Biochemist: The target is a bacterial nucleotidyltransferase, with this sequence: MDTPPAKATVTKENIVDCLLLYRREFESLGVKKLGLFGSYVENKHCPNGDVDVLVEFDPEAKTFDNFIRLSLLLDEILLCQVELVTAKSLSPHIAPRILPKVEYVISD

The starting design is a 67-residue minibinder: MSERELAERLERLIEVYAELGEEAGRVDEETARTFIRFLVLKAPDNPRLIPRARRQFLRWVRDQARQ

Co-folded model of the target and the binder:
Amino acid sequence: MDTPPAKATVTKENIVDCLLLYRREFESLGVKKLGLFGSYVENKHCPNGDVDVLVEFDPEAKTFDNFIRLSLLLDEILLCQVELVTAKSLSPHIAPRILPKVEYVISD
Amino acid sequence: MSERELAERLERLIEVYAELGEEAGRVDEETARTFIRFLVLKAPDNPRLIPRARRQFLRWVRDQARQ
């Protein structure tokens, strides 16, 4: 039914490499930081096609347009479904458990 | 794009927006306009994008409600 992983090698390292390859595109969308969390931080493959990603935008570029464009771009480059969130979009009950575990791939 | 095609896209937009209810009323005009533009221009060719865009819209609403 869904798109199968075109590459059966969807690992944390492969995802990190893909994200770094597209650094310029992310910067053009105003991305200041981009990090991984969830099962991928715990060194697991993407078992159901979901990758959990946290984004921080430069304040002047923090718009819904850039947020949705980034979400679609990540789906395309990672060839799996990406769960893109911001820190403030996380539930206050969950955020304290997630934010310290985020592994940032793009920072600064 | 024909007027008929535009009307069909607008009807789908209205349905999606109505389903958002209170959340739709909690966003600024630019966010709402961007969401509507995405649904009108992108979603008809890729209907799977509707639930994705809806999910990201709701996440954005939550983000904007925080201080």

Where do the two meet?

Structural biologist: The binder's second and third helices cover a target helix bearing hydrophobic Phe64, Phe67, Ile68 and Leu72, followed by Asp75. The third also reaches the target's Lys62, a strand from Val82 to Val85, and the stretch from Thr86 to Leu90. All the structures and binding changes here are computed, not measured.

Biochemist: Each trial mutates the baseline, meaning the best binder so far. Is Thr31Phe together with Phe35Leu likely to harm binding?

Structural biologist: Yes, the predicted harm is large. Both original residues, on the binder's second helix, rest against target Phe64. The variant has no reliable placement on the target, so its contacts are unknown. Adding a ring at one position and removing one at the other may spoil the fit around Phe64.

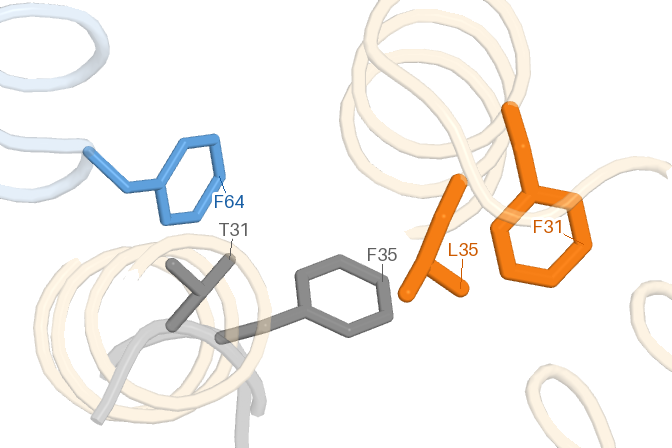
Thr31Phe and Phe35Leu near target Phe64, overlaid on the baseline pose, with old side chains gray, new ones orange and target residues blue. The close-ups each come from a single predicted structure, whose polar contacts are dashed; the text follows the consensus of the predictions, so the two can differ.

Biochemist: Is Thr34Lys with Gln56Phe a favourable change?

Structural biologist: No, it is predicted to be very unfavourable. Binder Thr34 lies against target Phe64 and Asp65, while binder Gln56, on the third helix, meets target Phe67 and Ser71 and hydrogen-bonds to the Leu84 backbone. No dependable complex emerges for the variant. Either larger side chain could crowd the interface.

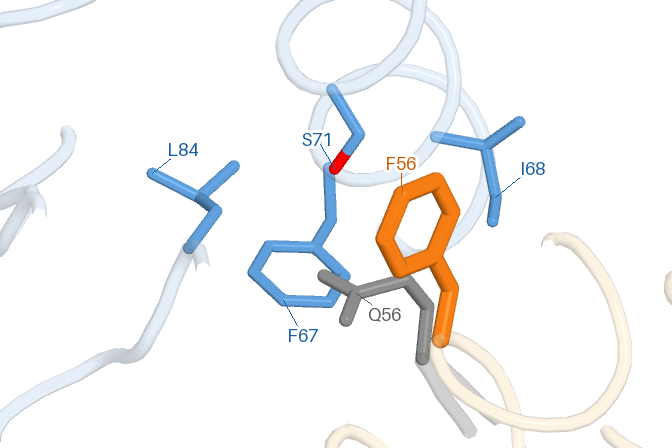
Gln56Phe beside target Phe67, Ile68, Ser71 and Leu84.

Biochemist: Is binding impaired by Trp60Ser?

Structural biologist: Yes, severely, in the prediction. This third-helix tryptophan spreads across target Lys62, Thr63, Phe64 and Phe67, and with serine the binder's position becomes uncertain. A small hydroxyl side chain presumably cannot replace that broad aromatic surface.

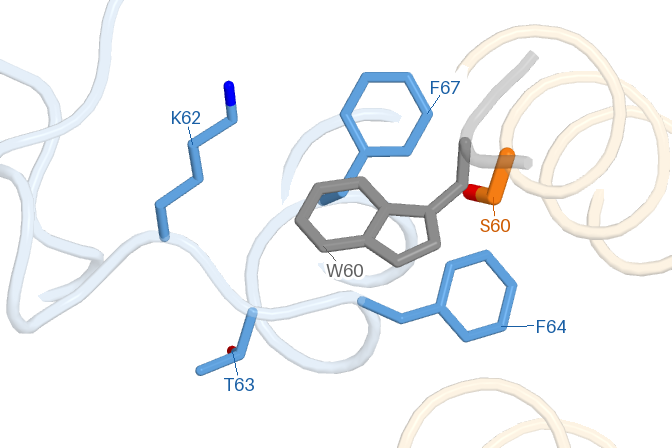
Trp60Ser overlaid on the baseline pose, with target Lys62, Thr63, Phe64 and Phe67.

Biochemist: Does Arg59Ala with Asp63Asn leave binding unchanged?

Structural biologist: No, predicted binding drops sharply. Binder Arg59 forms a salt bridge with target Glu83, hydrogen-bonds to the Leu84 backbone and touches Phe67 and Val85. Binder Asp63 pairs with target Lys62, hydrogen-bonds to Thr86 and contacts Lys88 and Ser89. The variant cannot be placed reliably. Losing these charges from the third helix is a plausible cause, though the mutations' shares can't be separated.

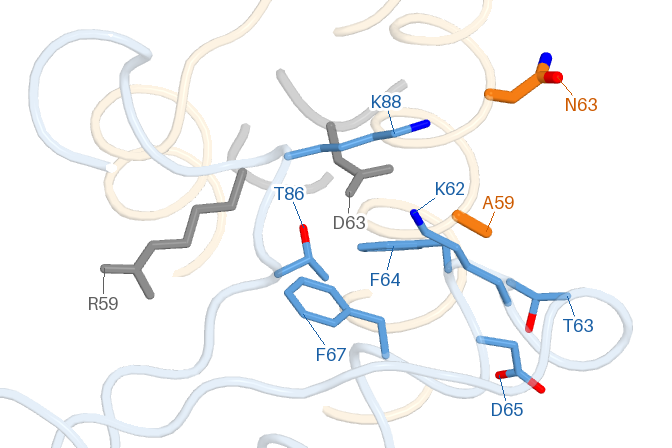
Arg59Ala and Asp63Asn overlaid on the baseline pose, with target residues including Lys62, Phe67, Thr86 and Lys88.

Biochemist: Is complex formation favoured or disfavoured by Gln56Leu?

Structural biologist: Strongly favoured in the model, and this becomes the baseline. Leucine gives up glutamine's hydrogen bond to the target's Leu84 backbone, keeps contact with Phe67 and Ser71, and adds Ile68. Nearby, binder Arg59 trades contact with target Phe67 for Ser89. A nonpolar side chain probably suits this greasy patch better than an amide. Phenylalanine may have been too bulky earlier, or its partner Thr34Lys may have done the damage.

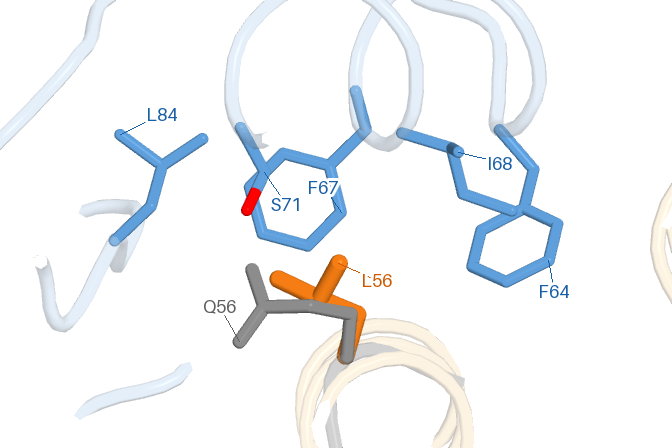
Gln56Leu among target Phe64, Phe67, Ile68, Ser71 and Leu84.

Biochemist: Is binding worse or better with Glu8Arg and Arg52Lys?

Structural biologist: Better, by prediction, so both join Leu56 in the baseline. Binder position 8, on the first helix, has no lasting target contact either way. On the third helix, Lys52 keeps arginine's salt bridge to target Asp75 and loses its hydrogen bond to Ser71. It also nestles against Asp75 and hydrogen-bonds to the target's Val82 backbone, a bond arginine makes in the starting design. The slimmer lysine may fit better, but neither mutation is tested alone.

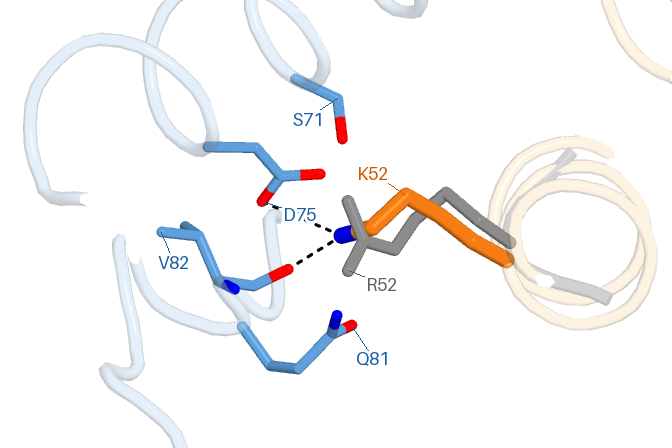
Arg52Lys with target Ser71, Asp75, Gln81 and Val82.

Biochemist: Is Ile14Ala with Thr34Val likely to be harmful?

Structural biologist: Yes, binding is expected to suffer greatly. Binder Val34 meets target Phe64 and Asp65 as threonine does, and first-helix position 14 has no steady hold on the target before or after. Binder Leu49, which touches target Leu72 in the baseline, loses that contact. Shrinking Ile14 might loosen the binder's own core, but the contacts don't establish that.

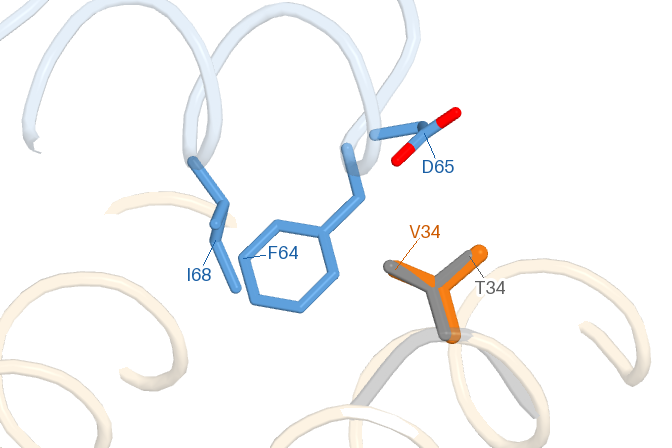
Thr34Val beside target Phe64, Asp65 and Ile68.

Biochemist: Is Thr34Val favourable when paired with Ala53Gly instead?

Structural biologist: It is predicted to be about neutral, so the baseline stays. Binder Val34 again retains target Phe64 and Asp65, and neither alanine nor glycine at binder position 53 engages the target consistently. Valine thus seems tolerable, which points to Ile14Ala in the previous trial without proving it.

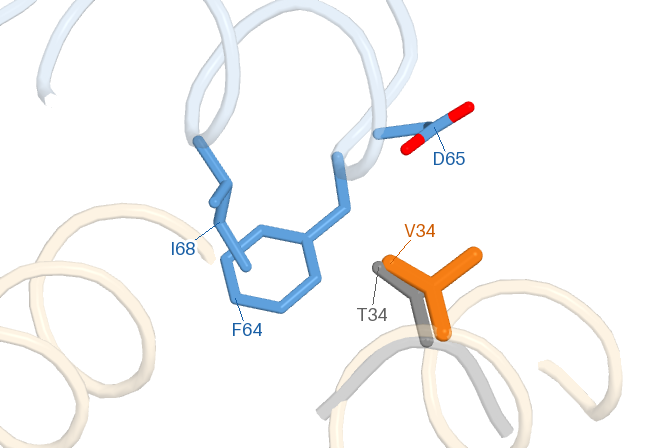
Thr34Val with target Phe64, Asp65 and Ile68.

Biochemist: Does Trp60Leu impair binding?

Structural biologist: Yes, the computed loss is large. Where tryptophan covers target Lys62, Thr63, Phe64 and Phe67, leucine yields no trustworthy arrangement. Taken with serine, this suggests that hydrophobicity alone is insufficient and the ring's size and flat shape matter.

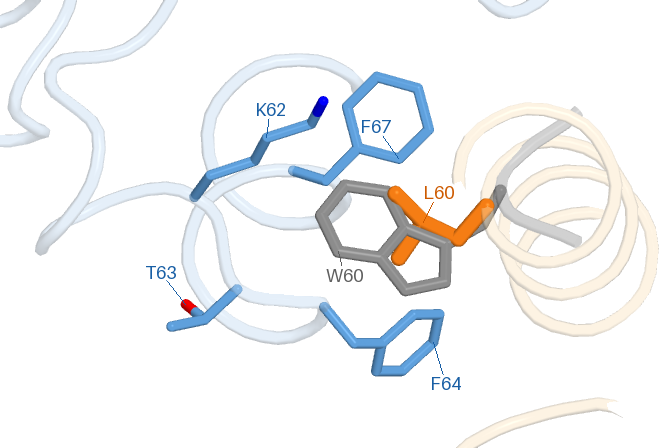
Trp60Leu with target Lys62, Thr63, Phe64 and Phe67.

Biochemist: Does Thr31Ser leave binding unchanged?

Structural biologist: No, modelled binding goes down. Threonine sits against target Phe64, whereas serine only grazes it, probably because it lacks the methyl group. Binder Arg62 also loses a baseline hydrogen bond to the backbone of target Ser89.

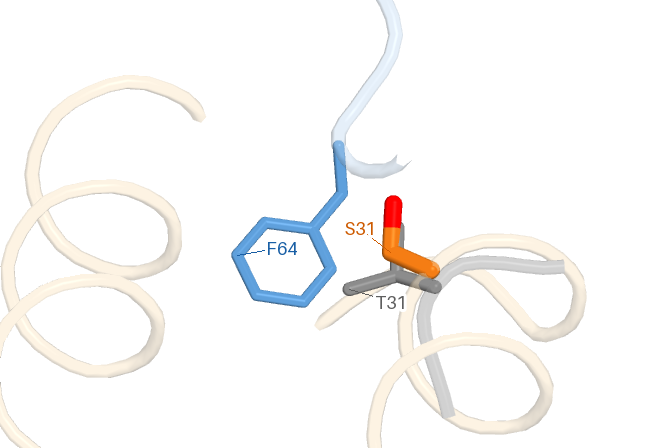
Thr31Ser beside target Phe64.

Biochemist: Does Glu30Arg favour or disfavour the complex?

Structural biologist: Neither; predicted binding is about the same, and the mutation isn't kept. Both side chains merely brush target Thr63 from the second helix, which may explain why even reversing the charge matters little.

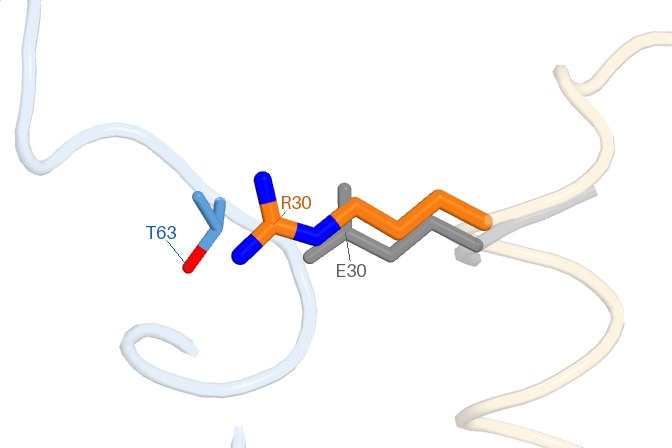
Glu30Arg near target Thr63.

Biochemist: Is binding worse or better with Phe38Glu?

Structural biologist: Far worse, the model predicts. This second-helix phenylalanine covers target Ile68 and Leu72, while glutamate makes no persistent contact. Binder Thr34 also loses target Phe64, and binder Leu49 loses target Leu72. A carboxylate is costly to bury against hydrocarbon, which probably unsettles this side of the interface.

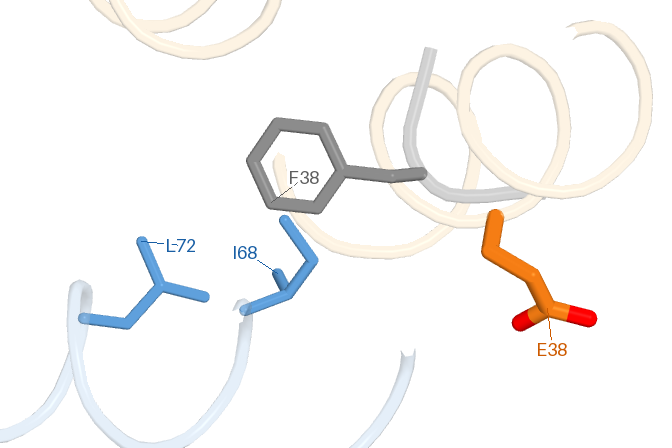
Phe38Glu with target Ile68 and Leu72.

Biochemist: Are Lys42Arg and Arg54Ile together likely to harm binding?

Structural biologist: Yes, they are predicted to weaken it. Neither original binder residue contacts the target steadily. Afterwards, Arg42 on the second helix just skims target Leu72, and Ile54 on the third remains uninvolved. The contacts don't explain this loss.

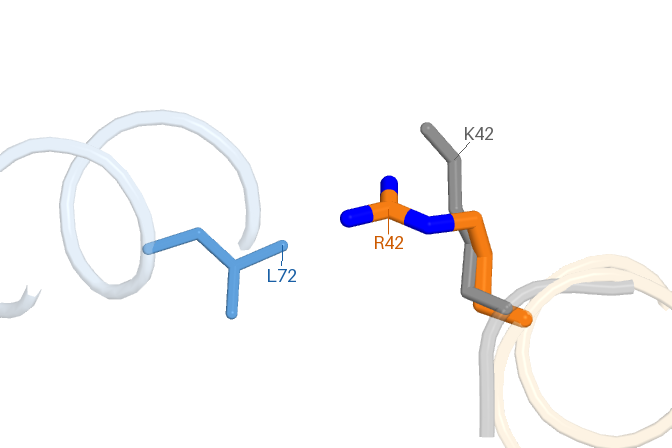
Lys42Arg near target Leu72.

Biochemist: Would you call Thr31Ser with Pro44Ala favourable?

Structural biologist: No, the prediction is unfavourable. Binder Ser31 again scarcely reaches target Phe64, and binder Leu49 slips off target Leu72. Binder position 44 has no stable target contact with either residue. Since Thr31Ser alone also fares worse, it could account for the result.

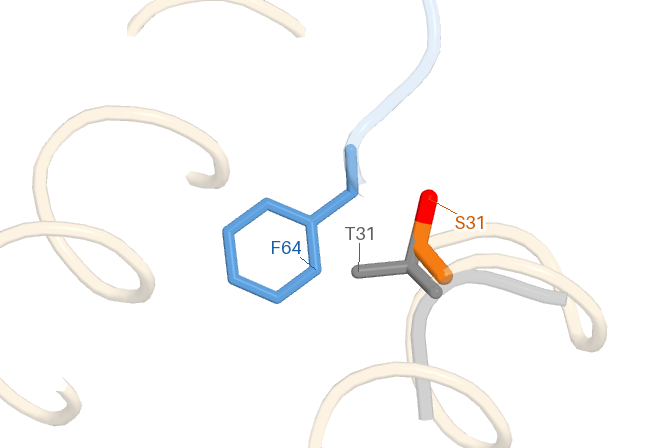
Thr31Ser with target Phe64.

Biochemist: Is binding impaired by Phe35Leu alone?

Structural biologist: Yes, heavily, according to the model. Leucine still touches target Phe64, but binder Leu49 loses target Leu72. The aromatic ring may fit Phe64 more closely or brace the binder's helices. Either way, retaining a contact need not preserve its value.

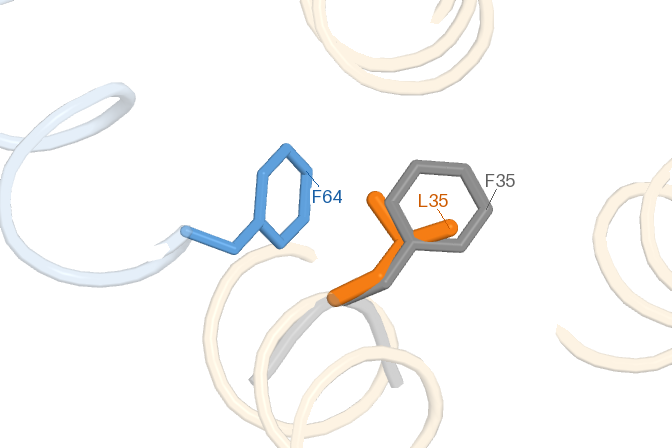
Phe35Leu beside target Phe64.

Biochemist: Does binding stay the same with Asp63Gln?

Structural biologist: No, it is predicted to fall steeply. Glutamine keeps only target Ser89, giving up the Lys62 salt bridge, the Thr86 hydrogen bond and contact with Lys88. Binder Arg62 also lets go of target Ser89, and binder Arg66 stops packing against target Lys88. A short, negatively charged side chain seems to anchor this end of the helix, consistent with the earlier loss involving asparagine.

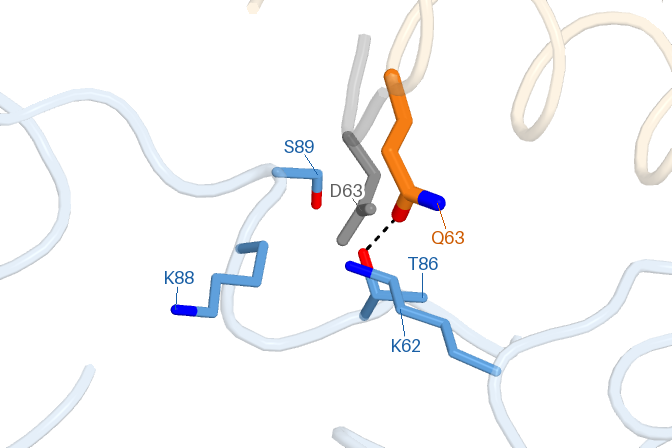
Asp63Gln with target Lys62, Thr86, Lys88 and Ser89.

Biochemist: Is complex formation favoured or disfavoured by Lys52Ala?

Structural biologist: Strongly disfavoured, as computed. Alanine loses lysine's links to target Asp75 and the Val82 backbone. Binder Arg55 also loses its salt bridge to target Glu83, and binder Arg59 its hydrogen bond to the target's Leu84 backbone. A long, positive side chain here probably helps hold the third helix along the target strand.

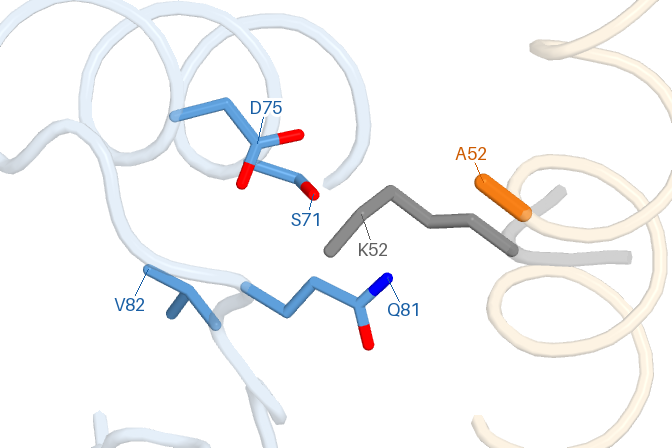
Lys52Ala with target Ser71, Asp75, Gln81 and Val82.

Biochemist: Which design is best overall?

Structural biologist: The one carrying Glu8Arg, Arg52Lys and Gln56Leu. It is predicted to bind far better than the start, with a confidently modelled interface. Its sequence is: MSERELARRLERLIEVYAELGEEAGRVDEETARTFIRFLVLKAPDNPRLIPKARRLFLRWVRDQARQ

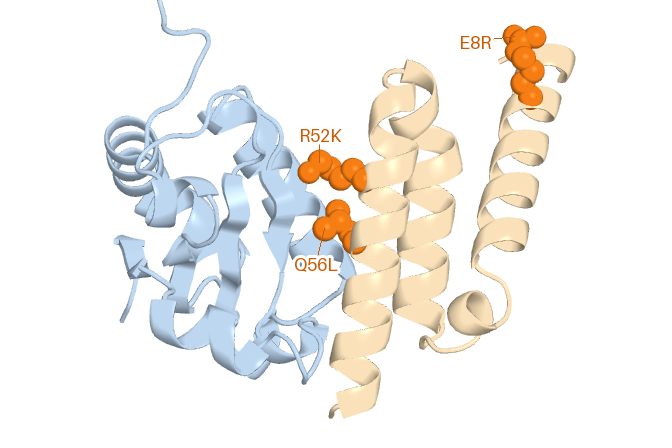
The whole final complex, with the target pale blue, the binder pale orange and the side chains changed by Glu8Arg, Arg52Lys and Gln56Leu as orange spheres.

Biochemist: So what does this target want from a binder?

Structural biologist: The predictions favour closely fitted hydrophobic cover over target Phe64, Phe67, Ile68 and Leu72. On the binder, that means tryptophan at 60, phenylalanines at 35 and 38, threonine rather than serine at 31, and leucine at 56, the clearest single gain. Around that patch they favour complementary charges: binder Lys52 for target Asp75, binder Arg55 and Arg59 for target Glu83, and binder Asp63 for target Lys62.

Binder position 30 tolerates a charge reversal, and 34 appears to accept valine. The predictions argue against shrinking the aromatics, putting a carboxylate on the hydrophobic patch, or removing the charge at 52 or 63. More tentatively, they favour keeping residues such as binder Ile14, which may support the interface from within the fold.